# Side-chain replacements in a minibinder against acyl-homoserine-lactone synthase

The target was acyl-homoserine-lactone synthase from Rhodobacterales.

Target sequence: MLRFITADRLVDHPRLADSMFRDRAAQFRDRLGWEVTVDARGHERDAYDECGPIYAIWQRPDGRHGGSMRFLPTTGPVMVNDHFGHLTDQPLSAPDLWECTRFCLAPGAGLAISAALMQGAVTTGLGVGARRLVGVFDARMVRIYRRLAWQPRVLASCGSGRQAISLGLWQVMPHVPHALARPSGVAPDLARHWWRRGGLGGAGGDGRARPALAPGIVPAMAPDPAPRAA

Starting binder sequence: MVLEYKDKFFKNFLKKLQKLIEKMIKSGNYSEEKLFKFAKDYLKYYQKKFFDQFNPPGFLKKILKNFDLDTLKEEVDDYVEFLIELAKK

The two are predicted to dock like this:
Amino acid sequence: MLRFITADRLVDHPRLADSMFRDRAAQFRDRLGWEVTVDARGHERDAYDECGPIYAIWQRPDGRHGGSMRFLPTTGPVMVNDHFGHLTDQPLSAPDLWECTRFCLAPGAGLAISAALMQGAVTTGLGVGARRLVGVFDARMVRIYRRLAWQPRVLASCGSGRQAISLGLWQVMPHVPHALARPSGVAPDLARHWWRRGGLGGAGGDGRARPALAPGIVPAMAPDPAPRAA
Amino acid sequence: MVLEYKDKFFKNFLKKLQKLIEKMIKSGNYSEEKLFKFAKDYLKYYQKKFFDQFNPPGFLKKILKNFDLDTLKEEVDDYVEFLIELAKK
Repeated sequence: MLRFITADRLVDHPRLADSMFRDRAAQFRDRLGWEVTVDARGHERDAYDECGPIYAIWQRPDGRHGGSMRFLPTTGPVMVNDHFGHLTDQPLSAPDLWECTRFCLAPGAGLAISAALMQGAVTTGLGVGARRLVGVFDARMVRIYRRLAWQPRVLASCGSGRQAISLGLWQVMPHVPHALARPSGVAPDLARHWWRRGGLGGAGGDGRARPALAPGIVPAMAPDPAPRAA
Repeated sequence: MVLEYKDKFFKNFLKKLQKLIEKMIKSGNYSEEKLFKFAKDYLKYYQKKFFDQFNPPGFLKKILKNFDLDTLKEEVDDYVEFLIELAKK
């Protein structure tokens, strides 16, 4: 099932949270080679996990993480503006624009779970009143997105080959949940039901996923800058 | 893989449960309490039927016994609630 959980409520889902942060370490450090912080428990976390994000998480029947994504409003701290600003002429900030990061799959996850996560992403967008989602991803993720019914427009890229980083934009369109229903096995009405169950309903477009980040608090971790010739 | 067994088991269970719950609602002879009780009783029946028909090898049988029943019951209750809401529309 899809769970929509604010960062402050992850404590209520200890098995799900533990497995999510371990799967993030497995994907982003071990498979993708990103320079990220992994703690003694094997958890991959960054400063944006402390900015009150919304998580869309596929929970497997045994209570473990099957896949996840993380969402932050571009009106607050977001990775694209803090660490990838050279990909755009201006900061990306709008009330109807949210950032999606940390698209993560459990080991052995197939295309159906990827499609379910995209159903979660569009459902989150609709629930918070976003008209667009933006995200930074590597070249390997392009192949996954091409096979899904909801593909990003690439706004910018940097680097080459396996090191290429792309900035993508997804339009939150009413037809998207219907297009994702068959590949994900999640009907639009079921995804909306799970969103309402998350308790983010009336507060989603008006709500703050967390208290506002205090002025002057800067994320402690930054991804490496784009490679430069040695 | 054991995780694929658990996922497939539960997906198939939910498909069958949906048909049964929709039939009970259509008949008009139900209460919400009875639907939630039926679904949980059907989960126990379906799990037993799965083991009896499948007769898994001992190593799989031990692993499959470690299903998180509390998580499954929560998802079943959630799905019945969804089906009730859908029927009101």

All structures and changes in binding described here were predicted by computation, and none was observed experimentally.

## Helices 1 and 4 along the target surface

Round 1 changed binder glutamate 75 to glutamine, at a helix 4 position that rested against target Met1. Predicted binding was improved, and the variant became the incumbent, the best design so far. Gln75 kept that contact and added a hydrogen bond to the backbone of target Arg60, probably because an amide can donate a hydrogen bond where a carboxylate cannot.

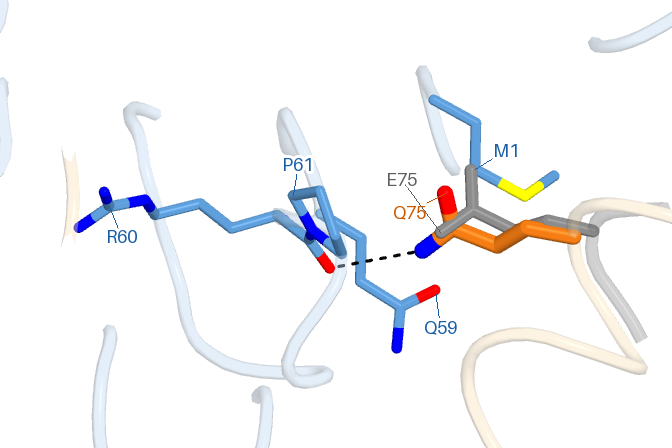
Binder glutamate 75 to glutamine, with the old side chain in gray, the new one in orange, and target Met1, Gln59, Arg60 and Pro61 in blue. Dashes in these pictures mark polar contacts in a single prediction; the description keeps to bonds found in a majority of the models.

Round 2 changed phenylalanine 10 to tryptophan, aspartate 68 to tryptophan and aspartate 78 to tyrosine. Phe10, in helix 1, lay against target Pro61, and Asp68, in helix 3, paired with target Arg15. Asp78, in helix 4, hydrogen-bonded to target His193 and Trp194 and formed a salt bridge with Arg197. The variant ranked far worse and could not be placed reliably on the target. Losing the polar network of Asp78 was a plausible cause, although any of the bulky rings could have contributed.

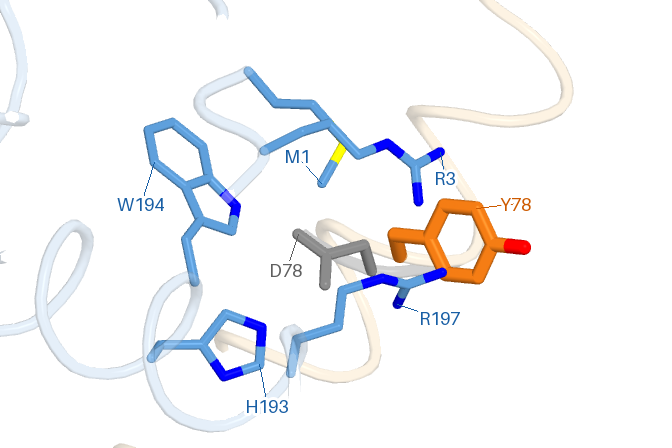
Aspartate 78 to tyrosine, laid onto the earlier design's pose, with target His193, Trp194 and Arg197.

In round 3, aspartate 7 to glutamate lengthened a helix 1 side chain that formed a salt bridge with target Arg60. Predicted binding was essentially unchanged, and the incumbent stayed. Glu7 instead hydrogen-bonded to target Trp58 and lay against Pro61, apparently an even exchange.

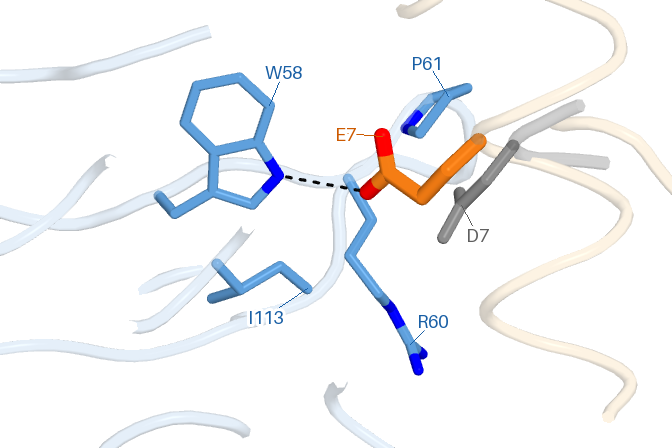
Aspartate 7 to glutamate, with target Trp58, Arg60 and Pro61.

Round 4 combined glutamate 74 to proline, phenylalanine 82 to valine and leucine 86 to phenylalanine, all in helix 4. Glu74 had paired with target Arg3 and Arg197, Phe82 had covered target Asp189, Leu190 and His193, and Leu86 had grazed Asp189. The result was a large predicted loss, with no dependable bound structure. Proline removes the charge and tends to break a helix, while valine covers less surface than a ring, so either might have been responsible.

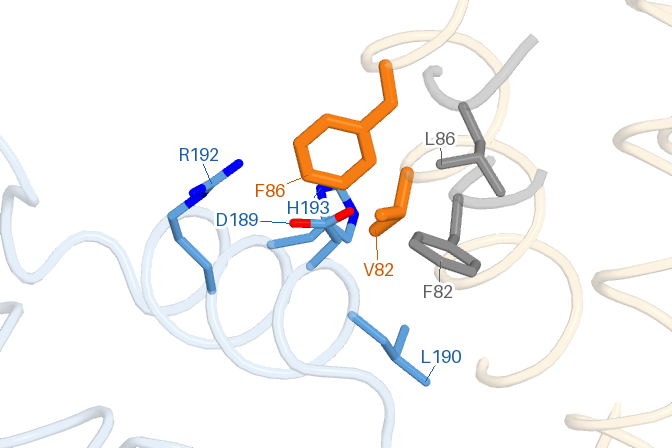
Phenylalanine 82 to valine and leucine 86 to phenylalanine, with target Asp189, Leu190 and His193.

Round 5 changed leucine 86 to lysine, again at the slight contact with target Asp189. The design ranked about level with the incumbent and was not kept. Lys86 formed a salt bridge with Asp189, but an ion pair at the edge of an interface may barely repay the cost of displacing water.

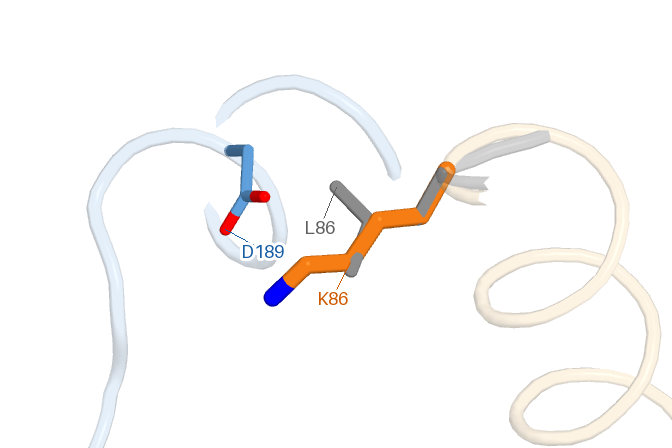
Leucine 86 to lysine, with target Asp189.

In round 6, leucine 3 to phenylalanine enlarged a helix 1 residue lying against target Arg60. Predicted affinity hardly moved, leaving the incumbent in place. The ring touched the same arginine and found no new partner, while binder Glu81 lost a salt bridge with target Arg197.

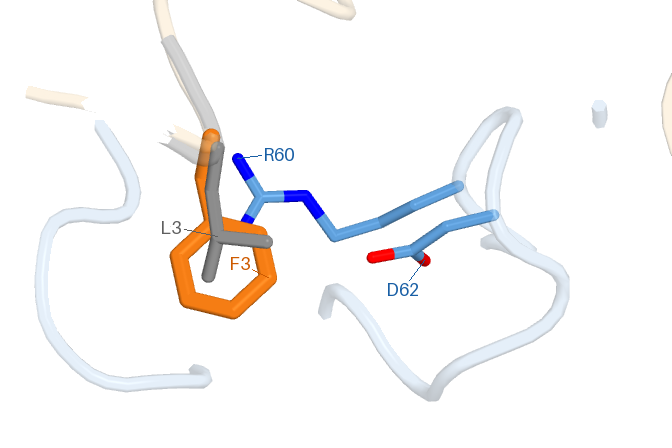
Leucine 3 to phenylalanine, with target Arg60 and Asp62.

Round 7 changed aspartate 7 to glutamate, glutamate 74 to aspartate and glutamine 75 to glutamate. The old residues had engaged, respectively, target Arg60, target Arg3 and Arg197, and target Met1 and the Arg60 backbone. Predicted binding was greatly reduced. Glu7 only leaned on target Pro61, Asp74 scarcely reached Arg197, and Glu75 kept Met1 but lost the backbone hydrogen bond. Undoing round 1 probably contributed, although polar contacts disappeared at all three positions.

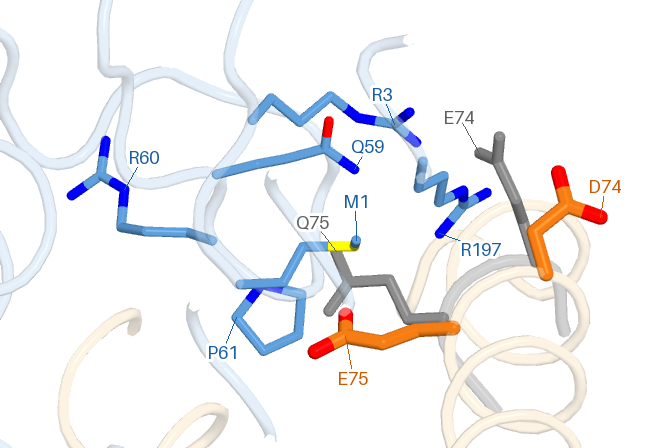
Glutamine 75 to glutamate and glutamate 74 to aspartate, with target Met1, Arg3, Arg60 and Arg197.

## The target loops around Pro61 and Gly108

Round 8 brought together leucine 3 to phenylalanine, aspartate 7 to glutamate and leucine 72 to threonine. Leu3 and Asp7 had contacted target Arg60, and Leu72, in helix 4, had rested on target Pro61. Predicted affinity was higher, and all three replacements were carried forward.

Phe3 now spread across target Arg60, Gly66, Ala106, Gly108, Ala109 and Ile113, whose many small residues leave room for a ring. Glu7 hydrogen-bonded to target Trp58, Thr72 to the Pro61 backbone, and Gln75 to the Gln59 backbone. Since the first two replacements had been neutral alone, the smaller residue at 72 may have let the binder settle differently, but it was never tested by itself.

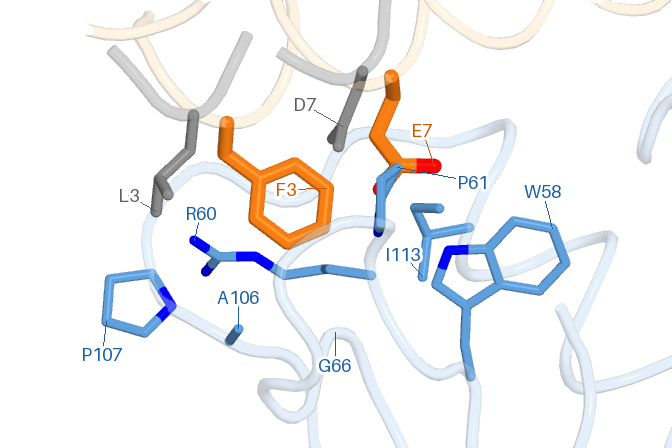
Leucine 3 to phenylalanine and aspartate 7 to glutamate, with target Trp58, Arg60, Gly66, Ala106 and Ile113.

Round 9 changed aspartate 68 to asparagine, at a position that no longer held any lasting contact with the target. The variant ranked far worse, and its placement became uncertain. The contacts did not explain this loss.

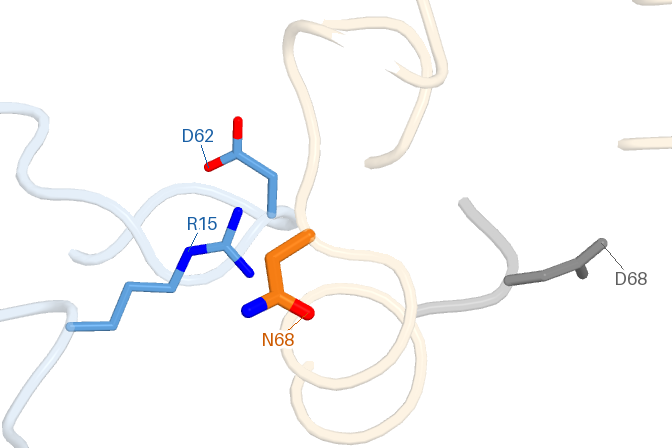
Aspartate 68 to asparagine, laid onto the earlier design's pose, with target Arg15 and Asp62.

Round 10 changed phenylalanine 10 to asparagine, aspartate 78 to serine and lysine 89 to glutamine. Phe10 lay on target Pro61, and Asp78 touched target Met1 besides bonding to His193, Trp194 and Arg197. The terminal Lys89 paired with target Asp189, close to the like-charged Arg192. A large predicted loss followed, and no convincing complex emerged. A nonpolar contact and charged contacts had been given up together, so their shares could not be separated.

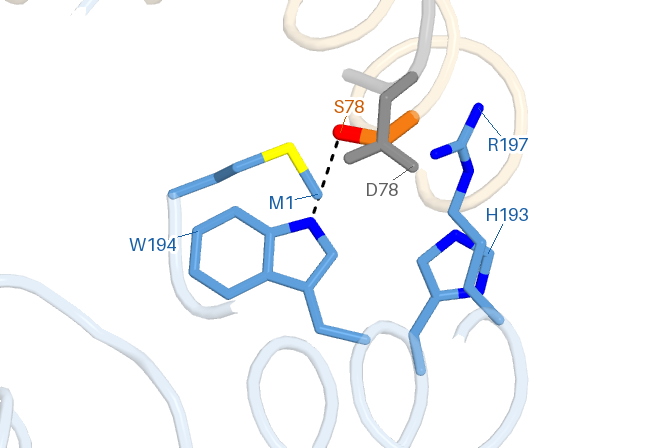
Aspartate 78 to serine, with target Met1, His193, Trp194 and Arg197.

In round 11, glutamate 4 to glutamine neutralized a helix 1 residue that brushed target Gly108, Ala109 and Gly110. Predicted affinity was much lower. Gln4 gained a hydrogen bond to the Gly108 backbone, while binder Phe3 lost contact with target Gly66. The ring may have shifted, but so small a change did not readily account for the size of the loss.

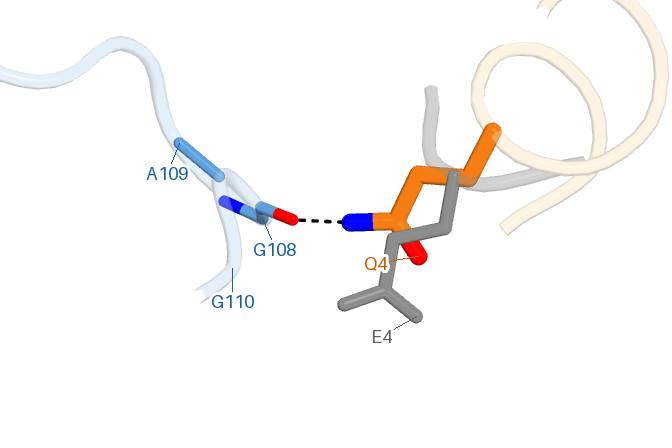
Glutamate 4 to glutamine, with target Gly108, Ala109 and Gly110.

Round 12 combined glutamate 7 to methionine, phenylalanine 10 to tyrosine and leucine 69 to alanine. These residues had, in turn, hydrogen-bonded to target Trp58, covered target Pro61 and, from a binder loop, leaned on target Asp62. Predicted binding was sharply reduced, with no trustworthy arrangement of the two chains. Methionine is a poor hydrogen-bond partner, tyrosine adds a hydroxyl to accommodate, and alanine has little reach, so each could have mattered.

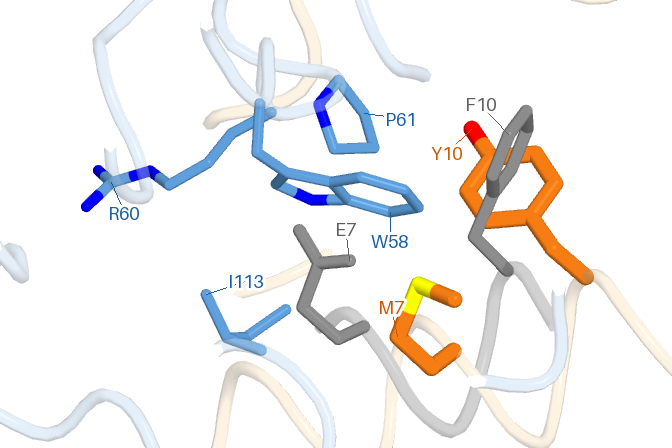
Glutamate 7 to methionine and phenylalanine 10 to tyrosine, with target Trp58, Arg60 and Pro61.

Round 13 changed lysine 6 to serine, aspartate 68 to asparagine and threonine 72 to valine. Lys6, in helix 1, had paired with target Asp62, Asp68 had no regular partner, and Thr72 had hydrogen-bonded to the target Pro61 backbone. The variant ranked better and became the incumbent.

Ser6 only grazed target Arg60 and Pro61, Asn68 stayed out of steady contact, and Val72 rested on Pro61. Gln75 gained a further hydrogen bond to target Gln59, while Glu74 lost its bridge to target Arg197. Valine resembles threonine in shape, suggesting that compactness mattered more at 72 than the hydroxyl, although no replacement was isolated. The effect of Asn68, so costly in round 9, evidently depended on the surrounding sequence.

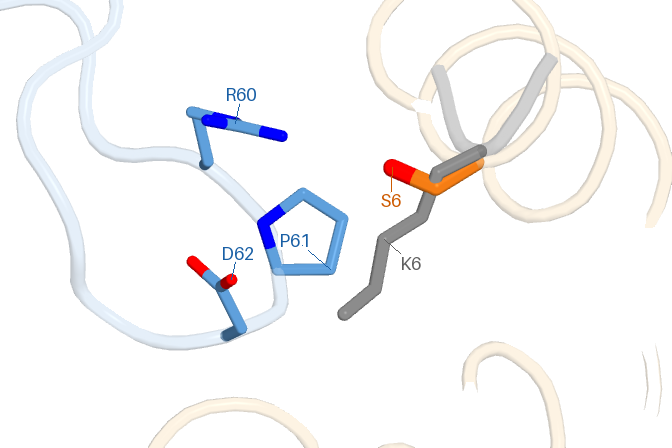
Lysine 6 to serine, with target Arg60, Pro61 and Asp62.

## The binder's amino terminus and the helix 4 face

Round 14 changed glutamate 4 to glutamine, asparagine 66 to glycine and leucine 86 to lysine. All three had made only glancing contacts: Glu4 with target Gly108 and Gly110, Asn66 (helix 3) with target Asp62, and Leu86 with target Asp189. Predicted binding was about the same, and the incumbent was retained.

Gln4 again bonded to the Gly108 backbone, Gly66 still brushed Asp62, and Lys86 paired with Asp189. Binder Thr71 reached target Pro61 and Glu74 regained target Arg197, but binder Glu85 lost target His193 and Arg196, and Lys89 lost Asp189. These changes may have cancelled, and the penalty of round 11 did not recur in this setting.

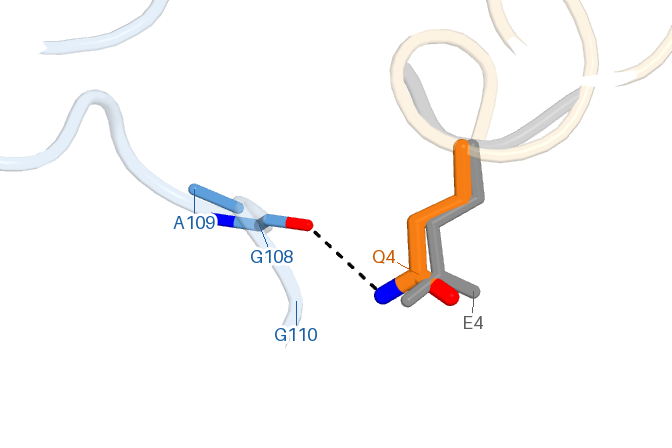
Glutamate 4 to glutamine, with target Gly108, Ala109 and Gly110.

Round 15 combined phenylalanine 3 to valine, glutamate 4 to methionine and threonine 71 to aspartate. Phe3 had covered the target patch between Arg60 and Ile113, Glu4 had skimmed target Gly108 and Gly110, and Thr71, in helix 4, had rested on target Asp62 and Gly63. The design ranked far worse. Asp71 kept those contacts and added a salt bridge with target Arg15, but Val3 and Met4 held none steadily. Binder Leu69 also lost target Asp62, and Gln75 lost target Gln59. Valine was probably too short for the patch, although its effect was not isolated.

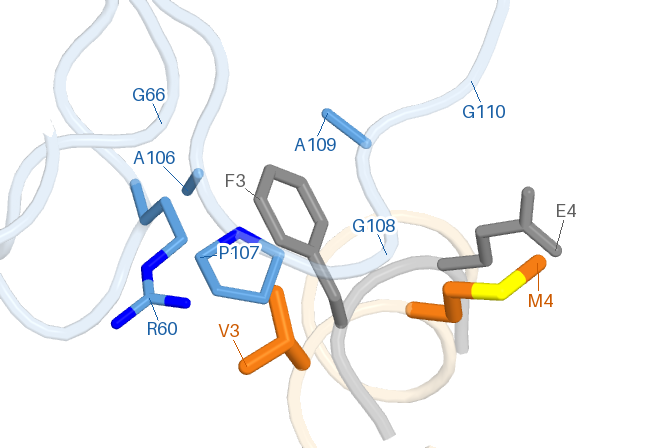
Phenylalanine 3 to valine and glutamate 4 to methionine, with target Arg60, Gly66, Ala106, Gly108 and Gly110.

Round 16 changed phenylalanine 3 to leucine, aspartate 78 to tryptophan and tyrosine 79 to leucine. Phe3 occupied the same patch, Asp78 bonded to target His193, Trp194 and Arg197, and Tyr79 lay against target Leu190. Predicted affinity was far lower, and the model could not settle on a bound position. Every variant lacking Asp78 had fared this way, which suggested a need for its carboxylate, though each carried other replacements.

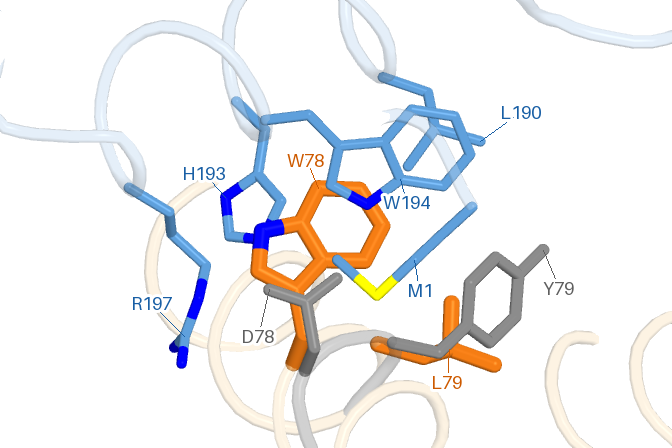
Aspartate 78 to tryptophan and tyrosine 79 to leucine, laid onto the earlier design's pose, with target Leu190, His193, Trp194 and Arg197.

Round 17 changed methionine 1 to asparagine, asparagine 66 to glycine and glutamate 74 to aspartate. Binder Met1 had no stable partner, Asn66 just reached target Asp62, and Glu74 paired with target Arg3. The outcome was a predicted gain, and this variant became the incumbent.

Asn1 lay against target Gly108 and hydrogen-bonded to its backbone, while binder Gly66 made no lasting contact. Asp74 bridged target Arg3 and Arg197, and Thr71 gained a hydrogen bond to the target Gly63 backbone. The added polar contacts plausibly shared the credit. Asp74 had made neither bridge in round 7, so its fit seemed to depend on its neighbors.

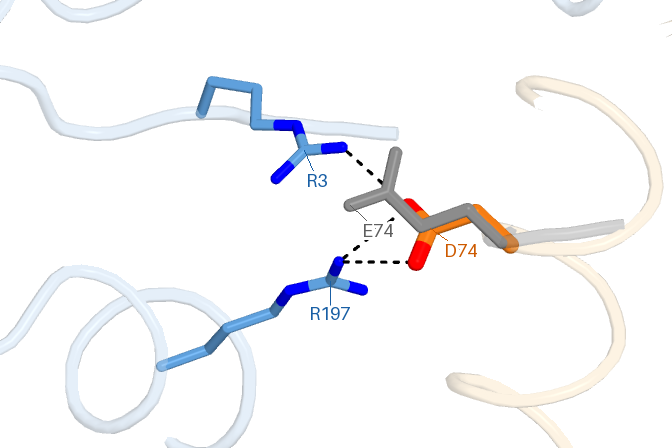
Glutamate 74 to aspartate, with target Arg3 and Arg197.

Round 18 changed tyrosine 5 to glutamate, at a helix 1 position without steady target contact. Predicted binding was practically unchanged, and the incumbent stood. Glu5 likewise found no partner. Binder Phe67 and Asn68 picked up contacts around target Pro61 and Asp62 as Leu69 and Thr71 lost some on the same loop, apparently a redistribution without benefit.

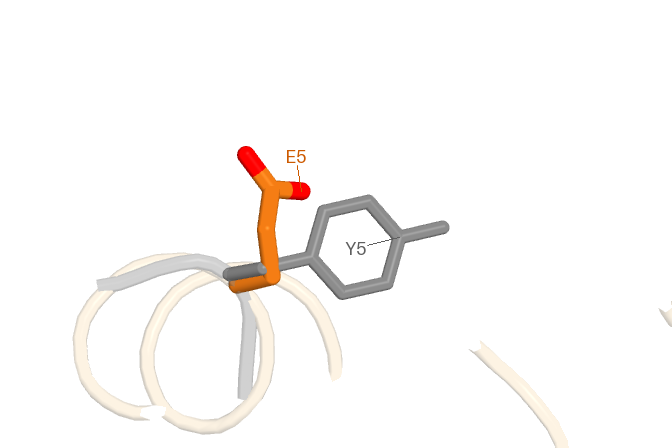
Tyrosine 5 to glutamate, with no target residue close enough to be drawn.

## The assembled interface

The best design came from round 17. It ranked far better than the start and had a confidently predicted interface, with Asn1, Phe3, Ser6, Glu7, Gly66, Asn68, Val72, Asp74 and Gln75 as its new residues.

Final binder sequence: NVFEYSEKFFKNFLKKLQKLIEKMIKSGNYSEEKLFKFAKDYLKYYQKKFFDQFNPPGFLKKILKGFNLDTVKDQVDDYVEFLIELAKK

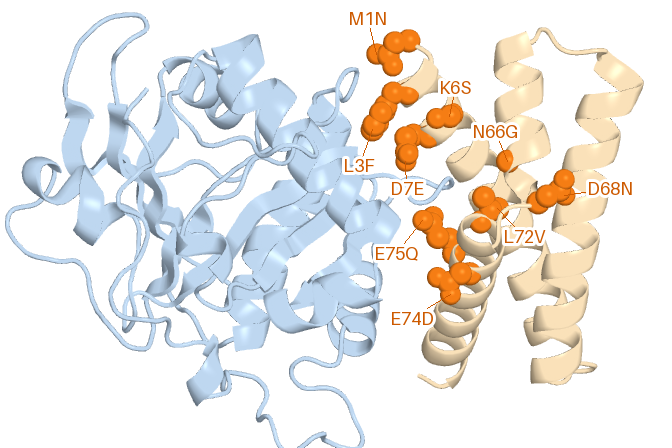
The whole final complex, with the target in pale blue, the binder in pale orange, and side chains that differ from the start as orange spheres.

Along helix 4, the predictions favored acidic side chains facing the target's arginines: Asp74 at Arg3 and Arg197, Asp78 at His193, Trp194 and Arg197, and Glu85 at His193 and Arg196. Binder Tyr79 and Phe82 supplied aromatic cover around target Leu190. At the target loop around Pro61, the predictions favored a ring at binder position 10, a compact residue at 72 and a hydrogen-bond donor at 75, where glutamine gave the only gain traced to a single replacement. Near the amino terminus they favored Phe3 over the patch of small target residues, Glu7 at target Trp58, and polar Asn1 and Glu4 beside the backbone of target Gly108 and Gly110.

The predictions argued against replacing Asp78 or Phe10, shrinking Phe3 or Phe82, restoring a negative charge at 75, or placing proline in helix 4, although most of this evidence came from combined replacements. An extra peripheral salt bridge at 86 brought no predicted benefit, and replacements at 4, 68 and 74 fared differently with different companions, so they are best judged in the sequence that will carry them.